The starting design is a 125-residue nanobody that rests its CDR2 and CDR3 loops against its target, ribonuclease P protein component 4 from Pyrococcus furiosus. All structures and binding outcomes here are computational predictions, and none comes from an assay.

Target: MAKYNEKKEKKRIAKERIDILFSLAERVFPYSPELAKRYVELALLVQQKAKVKIPRKWKRRYCKKCHAFLVPGINARVRLRQKRMPHIVVKCLECGHIMRYPYIKEIKKRRKEKMEY

Starting design: EVQLVESGGGLVQPGGSLRLSCAASGFTFSSYVMSWVRQAPGKGLEWVATILLNPAYKYYVDSVKGRFTISRDNAKKSLYLQMNSLRAEDTAVYYCARLEITGLYDWLEPLKYHRGQGTLVTVSS

Here is the predicted structure of the unmutated complex.
Amino acid sequence: MAKYNEKKEKKRIAKERIDILFSLAERVFPYSPELAKRYVELALLVQQKAKVKIPRKWKRRYCKKCHAFLVPGINARVRLRQKRMPHIVVKCLECGHIMRYPYIKEIKKRRKEKMEY
Amino acid sequence: EVQLVESGGGLVQPGGSLRLSCAASGFTFSSYVMSWVRQAPGKGLEWVATILLNPAYKYYVDSVKGRFTISRDNAKKSLYLQMNSLRAEDTAVYYCARLEITGLYDWLEPLKYHRGQGTLVTVSS
């Protein structure tokens, strides 16, 4: 019981630190995308060390290749692809890397339900 | 009360240059990310360029990279677009846009704009 609670608490603290770092990245982005990238890189180190998942609200807000913080419509180009299976194509304008994600309407609906929970 | 007034459009030959200007009023200009968007005849709006609060950071759609330069003068509350090596495909109404950066999760509502009336650029022989 105590050992299990300590492990759970350490992961909760790590997730909180990741959320703070991504929040800082978003706040600083209009002033310095480079500093925002440094905050993303720090968050990824915390995630790796604590073996936790990136919070869902930030999971698609950074480039998987160059770790730039992504703001849709500014440094990330977003397209809807409907061929075969509906998905979102995100191009990072900092490095050109392309990421693909499931259809965003379904994800937004699930997130809304969880926030109400 | 937010006002954005574009100017500098006109008729120009392919390969020519134009400089668009946007005069802003009714808000703290230096506190907003600014963009140019355009609408070609019979087409939807296309994002062209964005400049951040630090004017050293600029982003362009691929089709205009190396030809267009976005800039701002916070003291004059003005946004600019220098357009060089113009092509027929650049023919459009160009709009100055103030970006409304909102919520972290709103991928479904990526950008909201306050934009002006636009200025027509025609690139033709």

In the binder's CDR2, Leu52, Leu53 and Tyr57 cover the target from Phe29 to Pro33, with a main-chain hydrogen bond between Leu53 and target Pro30. Binder Tyr59 lies against target Ile74 and Asn75 and hydrogen-bonds to Glu94. In CDR3, Leu99 touches target Ile74, while Trp107 sits among the target's Arg60, Arg61, Pro72, Val78 and Val90. The framework adds Trp47 against target Leu93 and a salt bridge from Asp62 to target Lys91.

Summary for Y59H with W107S: a large predicted setback. The mutant cannot be placed reliably on the target, so its contacts are unknown. Both swaps shrink well-connected aromatic side chains, which probably strips away important packing, but we cannot divide the blame between them.

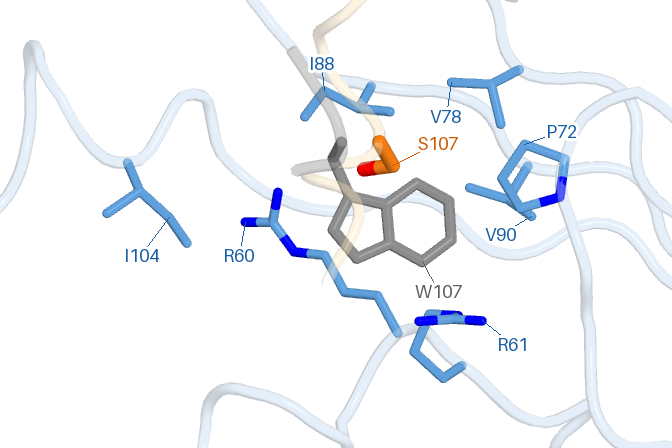
W107S near target Arg60, Arg61, Pro72 and Val90, with the old side chain gray, the new one orange and target residues blue. Only one of the repeated predictions is pictured each time, with dashes for its possible hydrogen bonds; the description keeps to bonds found in a majority of the models.

Change: N54V, in CDR2. Predicted effect on the binder's hold: looser. Asparagine only grazes target Pro30 and Tyr31, whereas valine settles against Tyr31. However, the binder shifts and loses its salt bridge to target Lys91, so the local gain may cost more elsewhere.

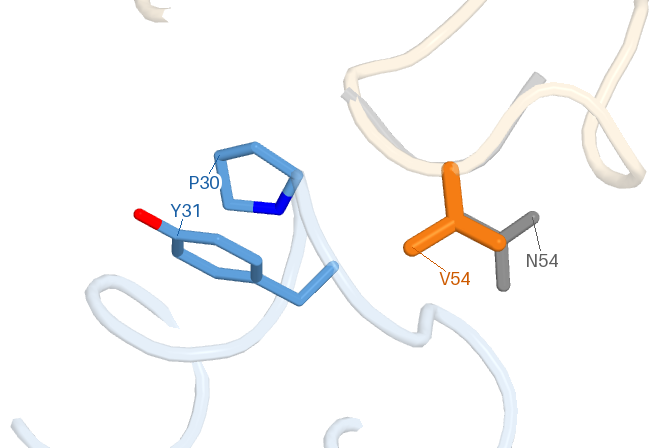
N54V beside target Pro30 and Tyr31.

The modeled complex suggests that I101Y with L108G, both in CDR3, tightens binding. Ile101 merely brushes target Ile74, but Tyr101 reaches the target's Phe29, Pro30 and Val71 and hydrogen-bonds to the Glu26 backbone. A ring tipped with a hydroxyl suits such a nonpolar patch with a polar edge. Binder position 108 makes little contact either way, though glycine may free the loop. Either swap could be responsible, and both carry forward.

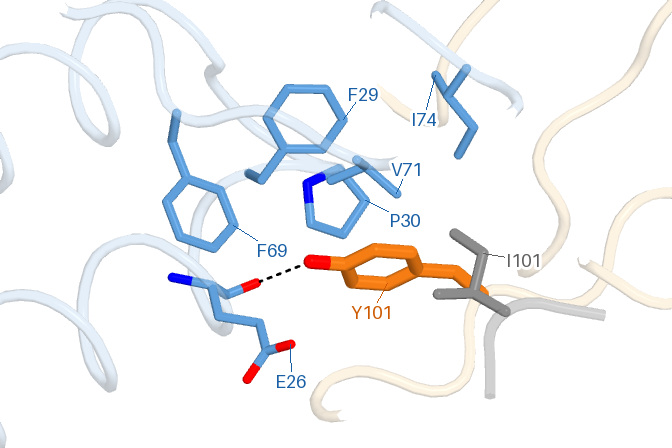
I101Y among target Glu26, Phe29, Pro30 and Val71.

Summary for Y57H with L111W: a large computed setback from the best design so far. His57 trades target Ser32 for a hydrogen bond to Glu34. In CDR3, Trp111 keeps leucine's contacts with target Gly73 and Ile74, adding Val71 and a bond to the Pro72 backbone. Yet the binder moves and its main-chain bond to target Pro30 breaks, suggesting that the additions cannot make up for a displaced CDR2.

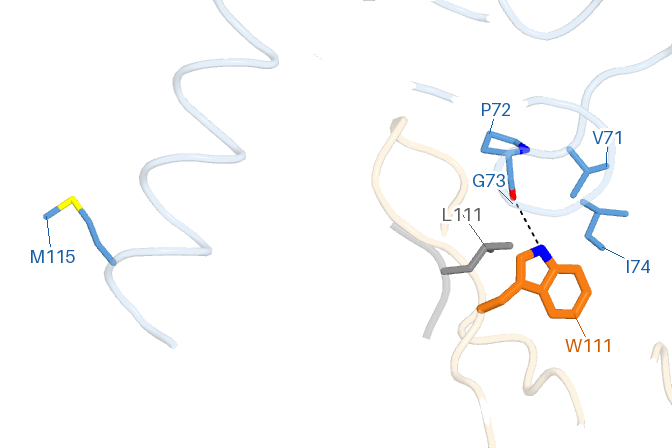
L111W beside target Val71, Pro72, Gly73 and Ile74.

Change: N54W. Expected hold on the target: far looser. In the best design so far, Asn54 leans on target Tyr31, which the much larger tryptophan hardly touches. The pose shifts, and binder Trp47 and Tyr59 both leave target Leu93. Together with valine, this suggests that the position is poorly suited to hydrophobic replacements.

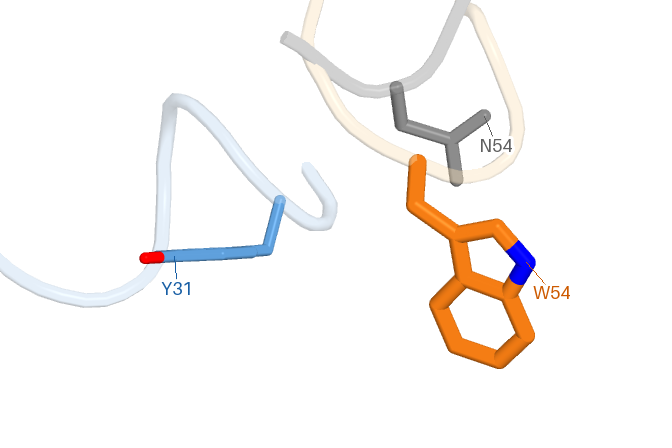
N54W next to target Tyr31.

The modeled complex suggests that G103W, in CDR3, loosens binding. Glycine scarcely meets target Glu26, while tryptophan lies along target Val71 to Gly73 and bonds to the Pro72 backbone. Meanwhile, binder Tyr101 loses its bond to target Glu26 and its contact with Pro30. Making room for the ring appears to disturb the loop.

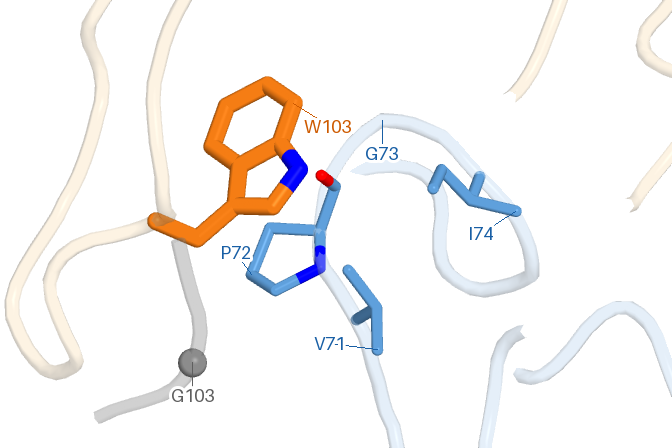
G103W near target Val71 to Ile74, with the old binder laid onto the new pose.

Summary for Y57H alone: a predicted setback. Histidine again exchanges target Ser32 for Glu34, and again binder Leu53 loses its main-chain bond to target Pro30. This swap is therefore enough to unsettle CDR2, although the earlier pair's larger loss suggests that L111W added harm there.

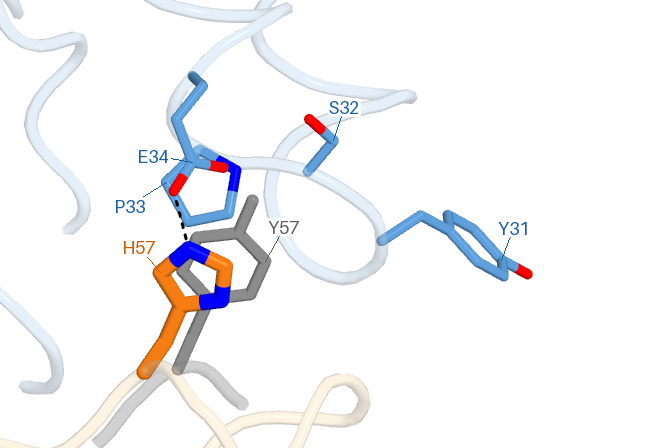
Y57H beside target Ser32, Pro33 and Glu34.

Change: W107Y. Modeled hold on the target: about the same. Tyrosine retains tryptophan's contacts with target Arg60, Pro72, Val78 and Val90 and also meets Arg61. Either flat ring seems able to lie against these nonpolar groups and long arginine side chains. The design keeps Trp107.

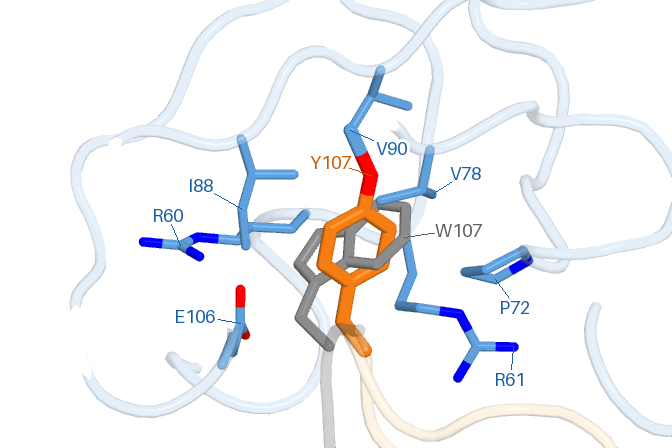
W107Y among target Arg60, Arg61, Pro72, Val78 and Val90.

In the modeled complex, Y57N loosens binding. Like histidine, asparagine keeps target Pro33 and bonds to Glu34 but gives up Ser32, and binder Leu52 comes away from target Pro30. With two smaller polar residues faring worse, tyrosine's broad ring looks more valuable here than the added hydrogen bond.

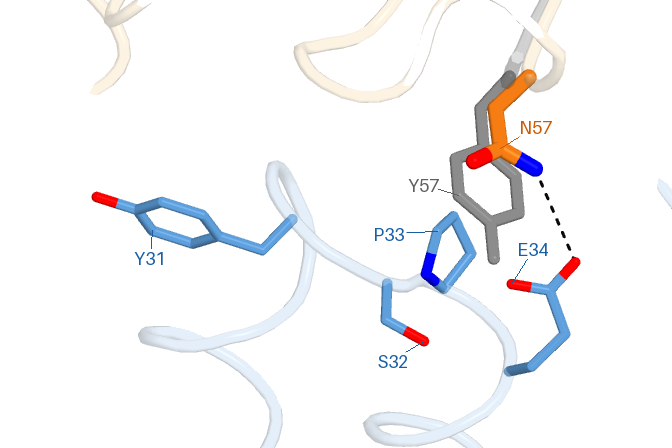
Y57N alongside target Ser32, Pro33 and Glu34.

Summary for K112W, in CDR3: a computed setback. Neither lysine nor tryptophan holds a lasting contact with the target, so the effect is presumably indirect. The binder shifts, with Tyr57 leaving target Ser32 and Tyr59 leaving target Leu93.

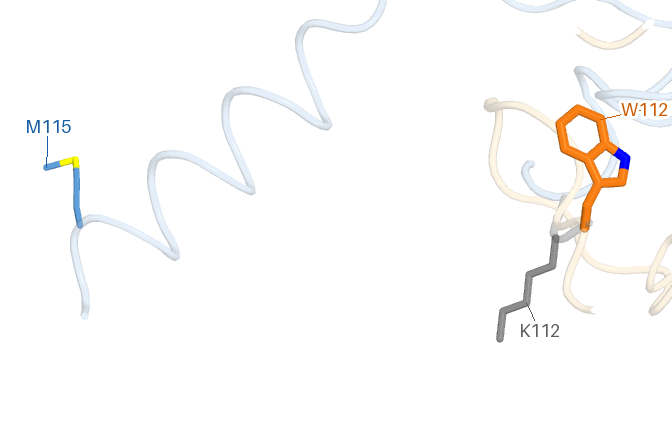
K112W with target Met115.

Change: L53I, in CDR2. Predicted hold on the target: slightly tighter. Isoleucine, like leucine, rests on target Pro30 and Tyr31 and makes the main-chain bond to Pro30. The contacts do not explain the small gain, though branching nearer the backbone might steady the loop. Ile53 carries forward.

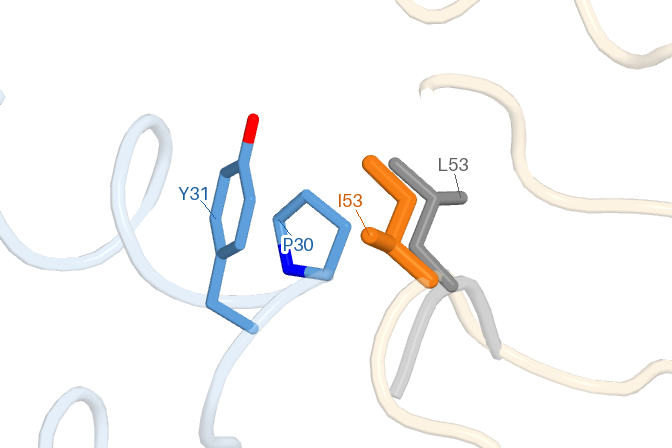
L53I against target Pro30 and Tyr31.

The modeled complex suggests that Y101P leaves binding about unchanged. Proline gives up tyrosine's bond to target Glu26 and all its steady packing. As the pose adjusts, binder Leu104 finds target Pro72 and Val78, and binder Tyr59 finds target Phe29, which may compensate. Tyr101 stays, but its contacts appear less essential than they look.

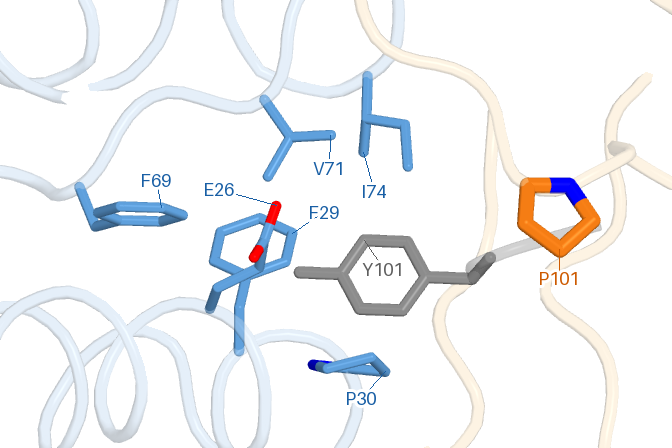
Y101P near target Glu26, Phe29, Pro30 and Val71.

Summary for L99I, in CDR3: a predicted improvement. Leucine presses on target Ile74, whereas isoleucine only skims it, so added contact cannot be the explanation. The different branching may fit better at the base of the loop. This mutant becomes the best design so far.

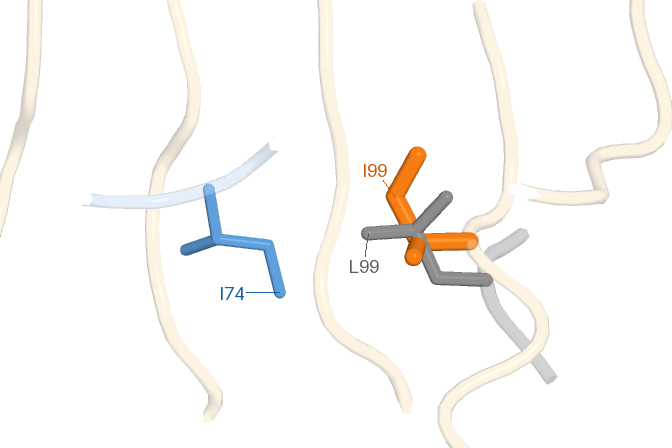
L99I beside target Ile74.

Change: I99W. Computed hold on the target: looser. Tryptophan turns a glancing touch into packing against target Gly73 and Ile74, but the salt bridge to target Lys91 disappears and binder Tyr101 leaves target Phe29. Bulk here seems to interfere with the seating of the wider interface.

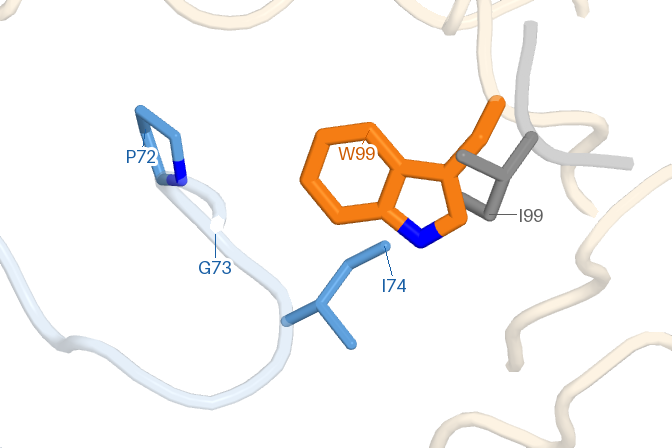
I99W near target Pro72, Gly73 and Ile74.

According to the modeled complex, G103H makes little difference to binding. Where glycine is barely within reach of target Glu26 and Arg61, histidine lies against Glu26 and hydrogen-bonds to it. Binder Tyr105 loses target Pro72 as binder Leu104 gains it. The new bond may do little more than replace bonds to water, and Gly103 is retained.

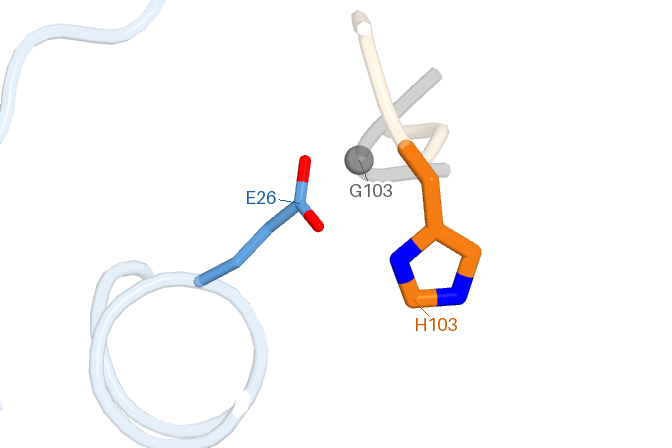
G103H next to target Glu26.

Summary for G103Y: a predicted setback. Tyrosine finds no stable partner in place of glycine's faint contacts, and binder Trp107 loses target Arg61 and Pro72. As with tryptophan at position 103, a large ring appears to disrupt other CDR3 contacts, while the smaller histidine is tolerated.

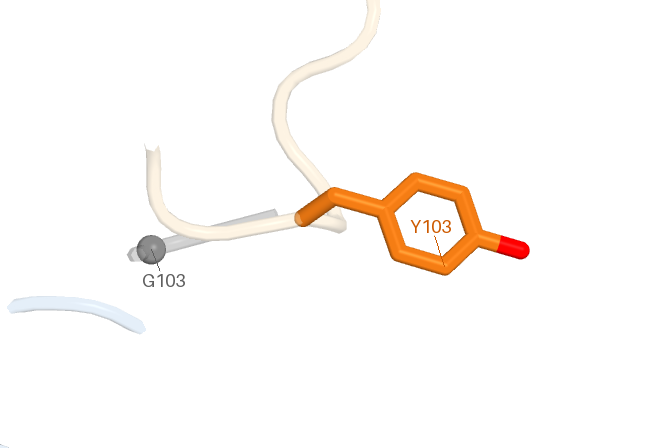
G103Y with the old binder laid onto the new pose and no target residue close enough to draw.

Change: I53Y with Y101N. Expected hold on the target: far looser. Tyr53 preserves isoleucine's contacts, but its neighbor Asn54 loses hydrogen bonds to the backbone of target Pro30 and Tyr31. Asn101 keeps none of tyrosine's steady contacts. Since proline was tolerated at 101, crowding in CDR2 is a plausible contributor, but neither swap is tested alone.

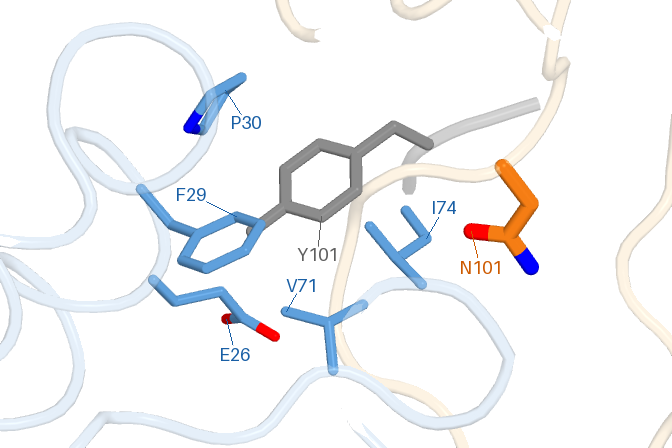
Y101N near target Glu26, Phe29, Pro30, Val71 and Ile74.

The modeled complex suggests that Y59T with G103H greatly loosens binding. Threonine bonds to the backbone of target Ile74 but forfeits tyrosine's packing across the target's Ile74, Asn75, Leu93 and Glu94, along with the bond to Glu94. His103 replaces glycine's light touch with no lasting contact. Because G103H alone was neutral, losing Tyr59 is the likely cause.

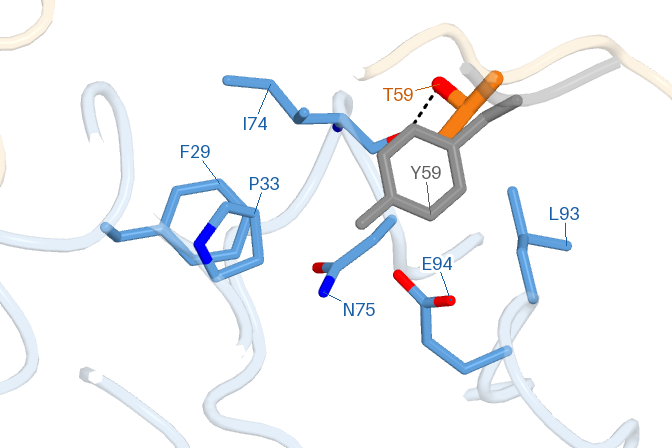
Y59T among target Ile74, Asn75, Leu93 and Glu94.

The best design overall carries L53I, L99I, I101Y and L108G. It is predicted to bind far better than the starting design, and its interface is modeled with confidence.

Final design: EVQLVESGGGLVQPGGSLRLSCAASGFTFSSYVMSWVRQAPGKGLEWVATILINPAYKYYVDSVKGRFTISRDNAKKSLYLQMNSLRAEDTAVYYCARIEYTGLYDWGEPLKYHRGQGTLVTVSS

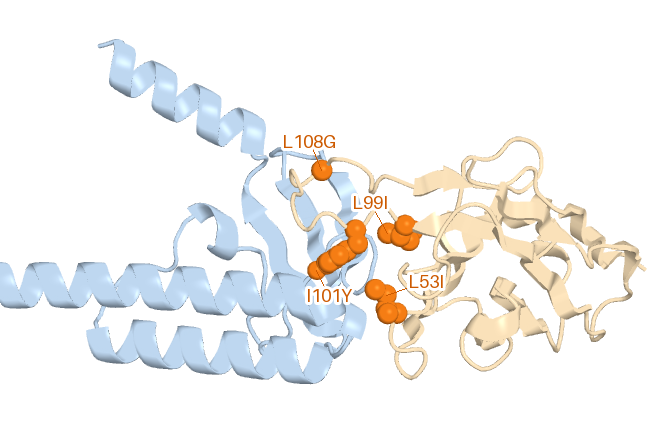
The whole final complex, with the target pale blue, the binder pale orange and side chains that differ from the start as orange spheres.

Against this target, the predictions favor a binder whose CDR2 stays closely seated on the target stretch from Phe29 to Glu34. That means aliphatic side chains at binder positions 52 and 53, asparagine at 54, tyrosine at 57 and intact main-chain bonding to target Pro30. They also favor tyrosine at 59, which spans target Ile74 and Leu93 and bonds to Glu94, with framework Trp47 and Asp62 engaging the same target region.

In CDR3, the predictions favor an aromatic ring at 107, either tryptophan or tyrosine, and isoleucine at 99. Tyr101 and Gly108 help as a pair, although proline serves about as well at 101, and position 103 accepts glycine or histidine. They argue against smaller polar residues at 57 and 59, hydrophobic replacements at 54, and large rings at 99, 103 or 112. A new local contact is seldom predicted to pay when it disturbs the way the rest of the binder sits.